Substitutions in a nanobody against dihydroneopterin aldolase

The target is dihydroneopterin aldolase from Fodinicurvata, an enzyme of folate biosynthesis.

Target sequence: MTEDTKRLQDSSESEPMAFNPEQSSYTRMFLQDVLLNLKVGIAEWERHPDKRQRVLVDVDCFMRQERHEGTSINDVLDYNRLYEYLMTWQERPHTDLLETLAEELADVCFQDSRVEACRVRIRKPDIYWNAGAAGIEFHRRRESRNAQAE

Starting nanobody (VHH): QVQLVESGGGLVQAGGSLRLSCAASGNNSDVTLYGWYRQTPGSQRELVATIVRFKDTNAGNTNYVDSVKGRFTISGDNAKNTVYLQMSSLKPEDTAVYYCNLRAFPAGSSGVDKYWGQGTQVTVSS

Predicted complex (target, then binder):
């Protein structure tokens, strides 16, 4: 078990405030510790044309689970779609902010209408020699009205 | 079955402009990643710009390689299933065959579908 995996297992924070399991049954579909080598960051050394750094991505999709009476599997969870989408990040030109990637990933998660909430975490494990990582984490619920961006 | 048709290439003088179009027929995916790539003889195909398109939202991130930032703009029109590359301030080094790439990520599917167009030649004379 890696240090990042241990930290995730020790952290039960995923949704006590943003998504409360005691209020409803739910299914969590997820990818954990997806390692990507990305062109990211705003520091001068991060923007060097041939610079890539490791990032770890975690994504959780939370959907209300109905008790099945055993007839149809219309609710096939498809974490492979998220995995294949994430792989495309390695081919992208430089992205300044992790937040940009996290917002896009959340938008991808919400394309599945069954997803009521998601958690997205992106970490740079190599940014500080004496820290496990630095990064951002978004917790989002499905909005009833979609943003109209121009 | 998705088909991609590029158009809008041609011969233009340095400093001029062109708009490339990539029409995608048969794409039913709710998440689509479009990319424009270009290739010169003797080189590998290189990425120029990308745009993420969502069926139910106007939001979509664009990304550009440094060599075209400020000169090229990628955009989409979901109603026409078409993505554009507006190229301005063209330089002779922009001369290449430009290819549209589409990667579809449909919900409830286990696969990523990748499609390439046939390419359109852009020639910038000095």
């Amino acid at each position: 078990m890696t240090e990042d995996t241990k930290r995730l297992q020790d952290s039960s924070e995923s949704e006590p405030m943003a998504f409360n399991p005691e209020q409803s049954s739910y299914t969590r579909m997820f990818l954990q510790d997806v390692l990507l080598n990305l062109k990211v960051g705003i520091a001068e050394w991060e923007r060097h044309p041939d610079k890539r750094q490791r990032v770890l991505v975690d994504v959780d999709c939370f959907m209300r689970q109905e008790r099945h009476e055993g007839t149809s599997i219309n609710d096939v969870l498809d974490y492979n779609r998220l995995y294949e989408y994430l792989m495309t990040w390695q081919e992208r030109p430089h992205t300044d902010l992790l937040e940009t990637l996290a917002e896009e990933l959340a938008d991808v998660c919400f394309q599945d209408s069954r997803v009521e909430a998601c958690r997205v975490r992106i970490r740079k494990p190599d940014i500080y020699w004496n820290a496990g990582a630095a990064g951002i984490e978004f917790h989002r619920r499905r909005e009833s009205r979609n943003a109209q961006a121009e | 079955q998705v088909q991609l048709v590029e158009s809008g290439g041609g011969l233009v003088q340095a400093g001029g402009s062109l708009r490339l179009s990539c029409a995608a027929s048969g794409n039913n995916s709710d998440v689509t990643l479009y990319g424009w790539y270009r290739q010169t003889p003797g080189s590998q195909r290189e990425l120029v710009a990308t745009i993420v398109r969502f069926k139910d939202t106007n939001a979509g991130n664009t990304n550009y390689v440094d060599s075209v930032k400020g000169r090229f703009t990628i955009s989409g029109d979901n109603a026409k299933n078409t993505v554009y590359l507006q190229m301005s301030s063209l330089k002779p080094e922009d001369t290449a065959v430009y290819y549209c790439n589409l990667r579809a990520f449909p919900a409830g599917s286990s696969g990523v579908d990748k499609y390439w167009g046939q390419g359109t030649q852009v020639t910038v004379s000095s």

The site is a largely helical surface of the target, running through R81, E84, Y85, T88 and E91 and through E104, D107, V108 and Q111, with a loop from R92 to T95 alongside. Both chains are numbered sequentially, so nanobody positions follow no antibody numbering scheme. All structures and changes in binding described here are computed, and none has been checked by experiment. Substitutions are always in the nanobody, and each design is compared with the parent, the best sequence up to that point.

The first design combines F to V at position 54, D to K at position 56 and F to N at position 105, and is predicted to be severely damaging. In the parent, F54 in CDR2 lies against target D107, V108 and Q111, while D56 only grazes the target. F105 in CDR3 covers target R81, E84, Y85 and T88. The variant cannot be placed reliably. Removing both aromatic rings plausibly costs much of the packing, though no single substitution can be blamed.

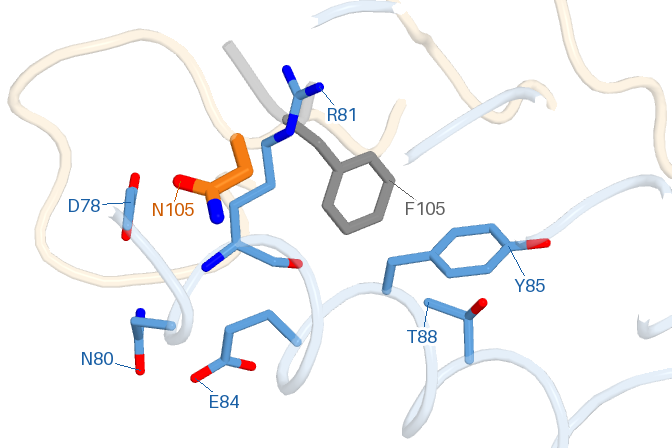
F to N at position 105 near target R81, E84, Y85 and T88, overlaid on the parent's pose, with the old side chain gray, the new one orange and target residues blue. In every panel, a dashed line is a polar contact in that particular model; a bond that most other predictions lack is treated as absent in the text.

Changing V to T at position 52, F to L at position 54 and G to R at position 111 is predicted to weaken binding. In CDR2, T52 keeps valine's contact with target E104 and adds hydrogen bonds to E104 and R92, while L54 loses touch with target V108. R111 in CDR3 finds no lasting partner. New hydrogen bonds need not be a net gain, since polar groups must give up water to form them.

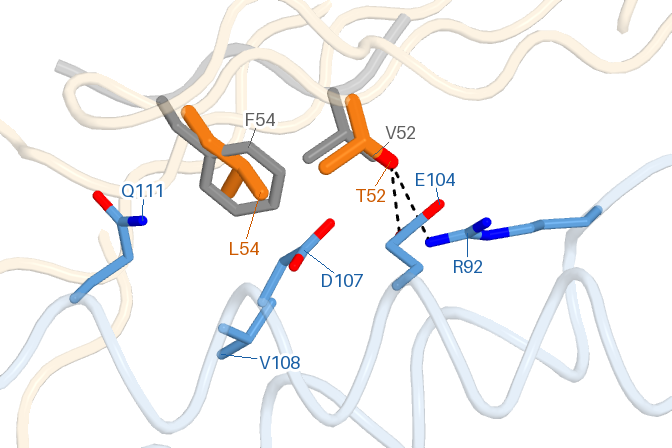
F to L at position 54 and V to T at position 52, with target R92, E104, D107, V108 and Q111.

On its own, F to L at position 54 is predicted to be tolerated, with binding about unchanged. Leucine again misses target V108 but still meets D107 and Q111, which seems to suffice. The previous loss therefore probably involves position 52 or 111, or the combination. The parent keeps F54.

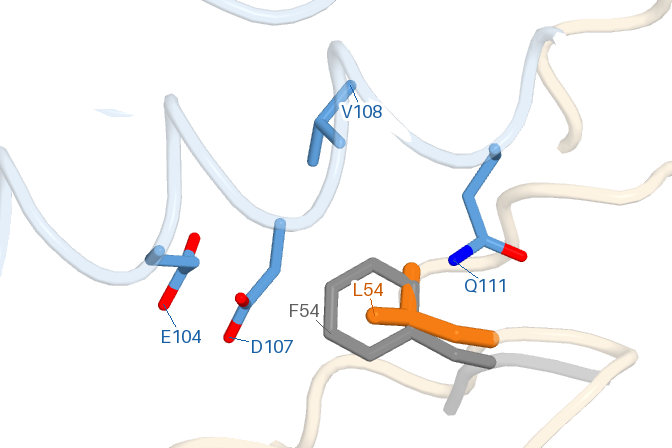
F to L at position 54 beside target E104, D107, V108 and Q111.

S to H at position 109 is expected to leave affinity much as it is. This CDR3 serine has no stable contact, and histidine only brushes target N74 and D78, apparently too lightly to matter. It is not retained.

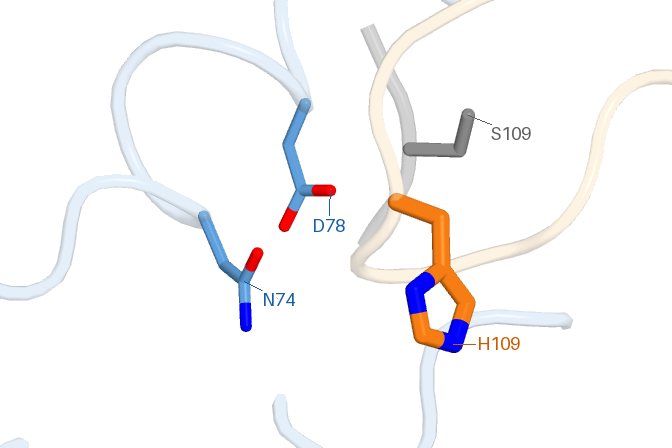
S to H at position 109 with target N74 and D78.

Next door, S to M at position 110 is predicted to be neutral. The serine's backbone hydrogen bond to target N80 gives way to a glancing contact, and the bond from the nanobody's F105 backbone to target R81 also disappears. Neither seems essential, and the parent stands.

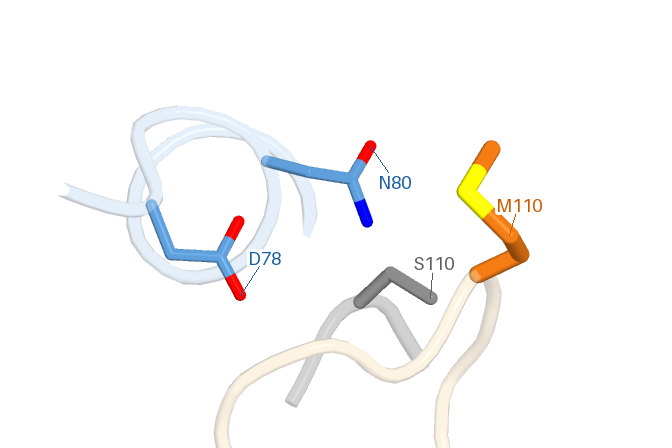
S to M at position 110 with target D78 and N80.

Pairing F to G at position 54 with G to K at position 111 is expected to reduce affinity sharply. No dependable binding mode emerges. Glycine, unlike leucine, leaves nothing to cover target D107, V108 and Q111 and makes the loop more flexible. That is a likely cause, although this design does not separate it from the lysine.

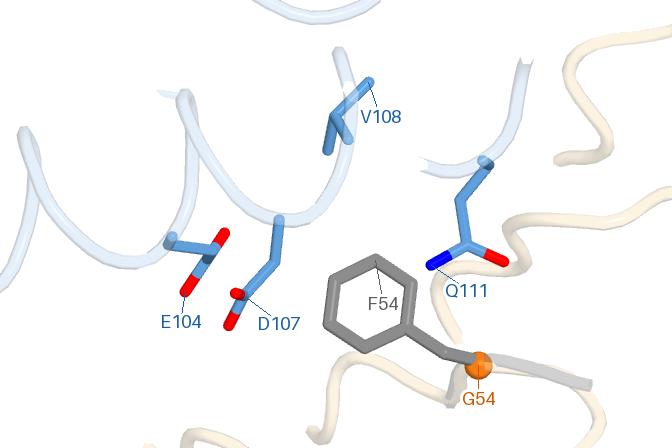
F to G at position 54, overlaid on the parent's pose, with target E104, D107, V108 and Q111.

The next design has V to I at position 31, T to R at position 57 and G to K at position 111, and is predicted to strengthen binding. In CDR1, the longer I31 keeps valine's contacts with target V108 and Q111 and also reaches R81. In CDR2, R57 forms a salt bridge with target D107 where threonine had no lasting contact, though it also approaches the like-charged target R145. K111 makes no stable contact. Better packing or the new charge pair could explain the gain, and all three substitutions enter the parent.

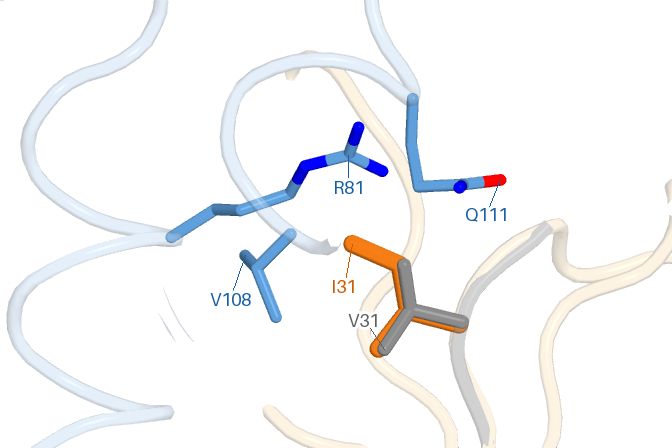
V to I at position 31 with target R81, V108 and Q111.

L to I at position 33, together with R to G at position 57, is predicted to be advantageous. Leucine in CDR1 rests on target T88, and isoleucine, branching nearer the backbone, touches Y85 as well. G57 gives up both the salt bridge to target D107 and the possible repulsion from R145. The bridge is evidently dispensable here, but the credit cannot be divided between the two substitutions. This design becomes the parent.

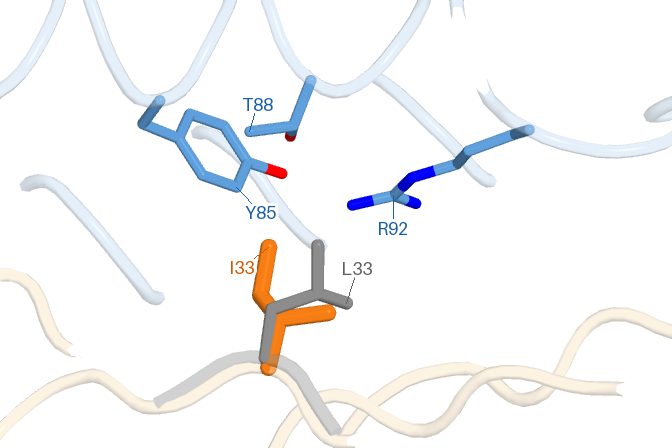
L to I at position 33 with target Y85, T88 and R92.

With N to E at position 58 and P to D at position 106, the design is predicted to weaken binding greatly. In the parent, N58 in CDR2 lightly touches target D107, and P106 in CDR3 skims target R81. The variant has no reliable modelled position. Glutamate may be repelled by D107, and losing proline may loosen the loop that presents the nanobody's F105.

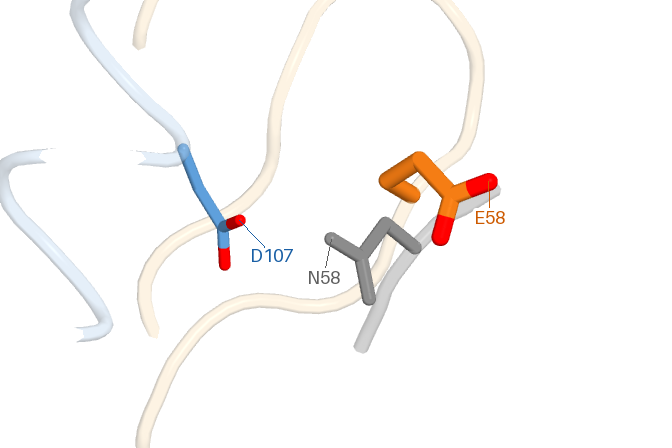
N to E at position 58 with target D107.

A design with V to T at position 52, K to T at position 55 and G to R at position 57 is predicted to be highly damaging. T52 hydrogen-bonds to target E104, R57 restores the salt bridge to D107, and T55 loses lysine's faint contact with target Q111. Elsewhere, the nanobody's I31 no longer reaches target R81, and its N61 loses a hydrogen bond to the target T100 backbone. These shifts do not readily explain so large a drop. Threonine at 52 has now appeared in two unfavorable designs, though never alone.

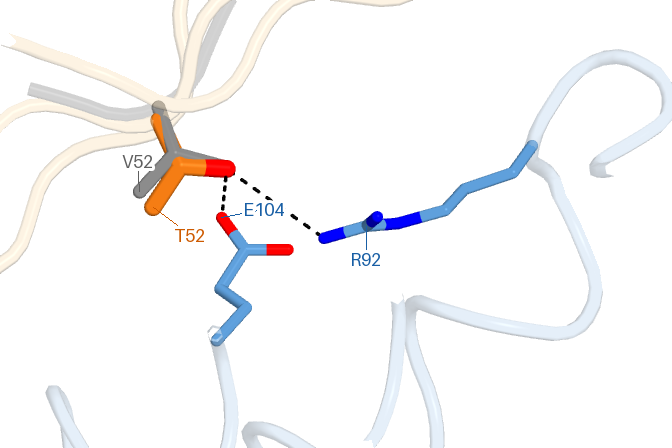
V to T at position 52 with target R92 and E104.

V to L at position 112 is expected to enhance affinity. Like valine, this CDR3 leucine lies against target E84, and it adds a backbone hydrogen bond to that residue. The interface also resettles: the nanobody's L47, T50 and N63 gain contacts with target R92, P93 and H94, while its I31 and I33 lose those with R81 and Y85. The gain belongs to this one substitution, perhaps because a longer side chain seats the nanobody better. L112 joins the parent.

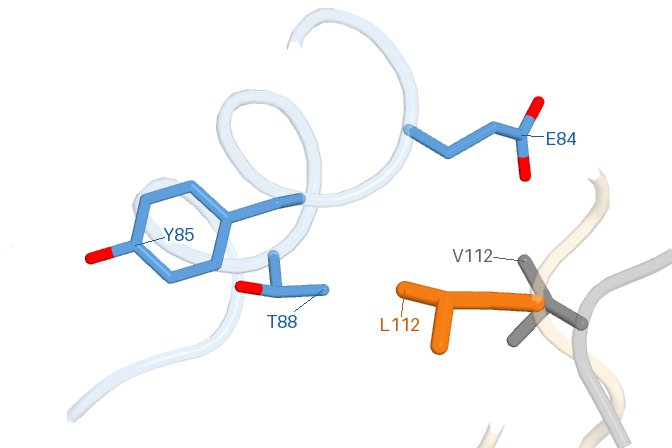
V to L at position 112 with target E84, Y85 and T88.

Together, I to A at position 33, F to L at position 54 and N to S at position 58 are expected to reduce affinity steeply. The complex can no longer be modelled with confidence. In this parent, I33 rests on target T88 and N58 hydrogen-bonds to target D107, and shorter side chains may reach neither. L54 was tolerated alone in an earlier parent, which makes the other two the likelier causes.

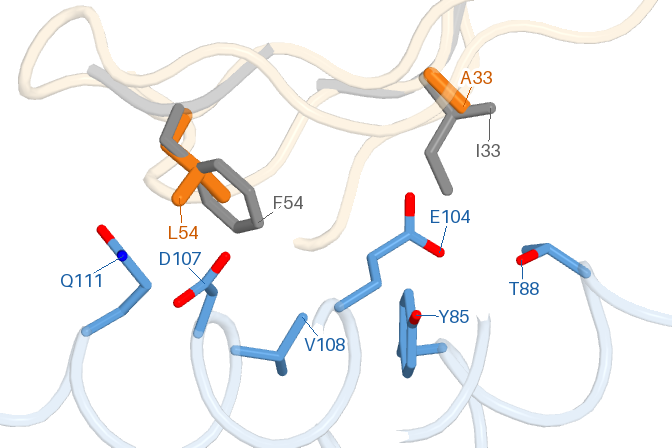
F to L at position 54 and I to A at position 33, overlaid on the parent's pose, with target Y85, T88, D107, V108 and Q111.

Introducing F to Y at position 54, D to E at position 56 and F to V at position 105 is predicted to weaken binding drastically. No credible pose is found. Tyrosine adds a hydroxyl near target V108, glutamate may disturb the hydrogen bond that D56 now makes with target Q111, and valine offers less surface to target R81 and E84. Any of these could contribute.

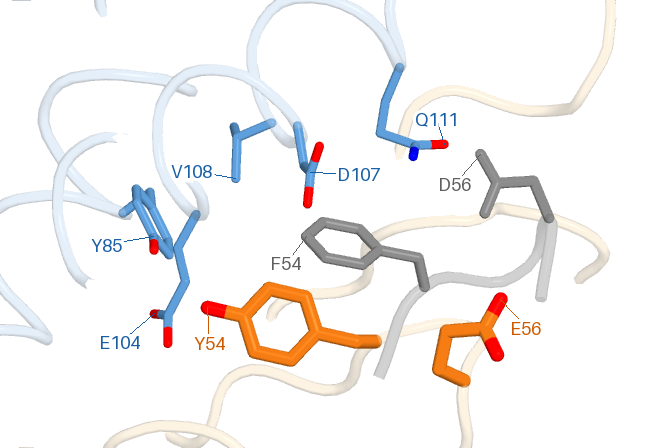
F to Y at position 54 and D to E at position 56, with target Y85, E104, D107, V108 and Q111.

D to K at position 30, R to W at position 103 and L to W at position 112 are jointly predicted to be very damaging. The parent's D30 in CDR1 forms a salt bridge with target R81, as does its R103 in CDR3 with target E91. The variant's placement is uncertain, but K30 would face a like charge, W103 cannot pair with an acid, and W112 may be too bulky beside target E84.

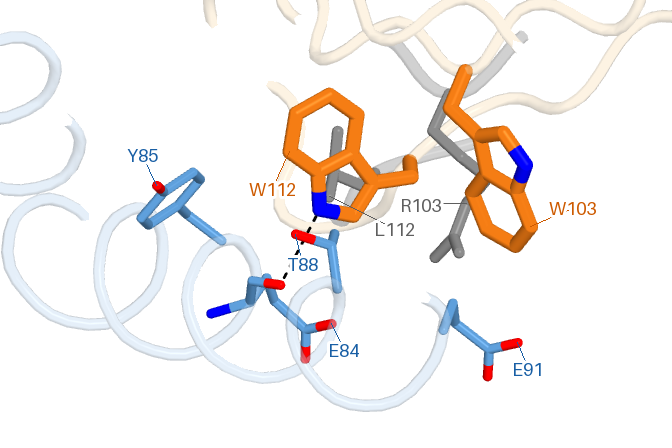
L to W at position 112 and R to W at position 103, with target E84, Y85, T88 and E91.

I to E at position 33 is expected to reduce affinity dramatically. Isoleucine's contact with target T88 is replaced by no well-defined binding mode at all. The probable reason is the cost of burying a charge where the nonpolar leucine and isoleucine both fit.

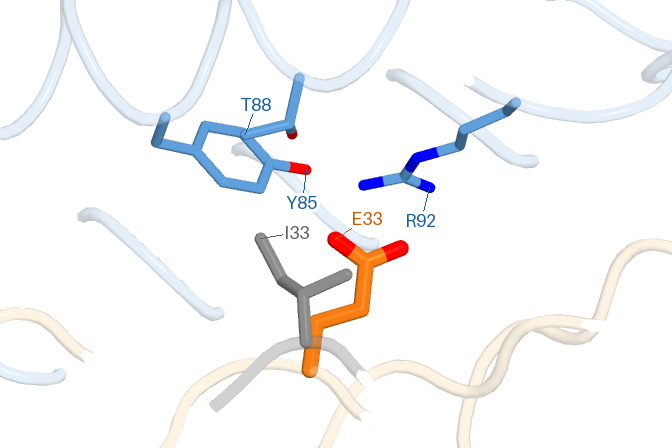
I to E at position 33, overlaid on the parent's pose, with target Y85, T88 and R92.

The best design overall carries V to I at position 31, L to I at position 33, T to G at position 57, G to K at position 111 and V to L at position 112. It has a confidently modelled interface and is predicted to bind far better than the starting nanobody.

Final sequence: QVQLVESGGGLVQAGGSLRLSCAASGNNSDITIYGWYRQTPGSQRELVATIVRFKDGNAGNTNYVDSVKGRFTISGDNAKNTVYLQMSSLKPEDTAVYYCNLRAFPAGSSKLDKYWGQGTQVTVSS

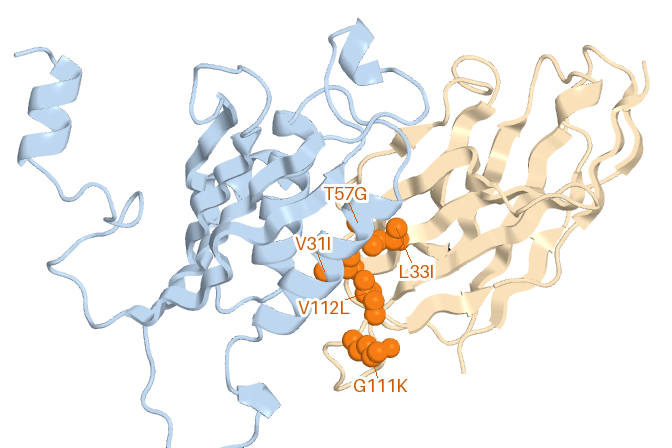
The final complex, with the target pale blue, the nanobody pale orange and side chains that differ from the start as orange spheres.

Against this target, the predictions favor medium-sized nonpolar side chains on the helices: nanobody I31 against target V108 and Q111, I33 against T88, and L112 against E84. The evidence is most direct for leucine at 112 and against a negative charge at 33. Nanobody position 54 accepts phenylalanine or leucine over target D107 and Q111, and V52 and F105 look worth keeping, although they were only ever changed alongside other residues.

Around this packing, the favored design keeps salt bridges from nanobody D30 to target R81 and from R103 to E91, hydrogen bonds from D56 to Q111 and from N58 to D107, and framework contacts with the target loop around P93. Nanobody positions 109 and 110 show some latitude, and 57 needs no salt bridge. The predictions argue against stripping away nonpolar contacts, placing like charges together, or assuming that an extra polar contact will improve binding.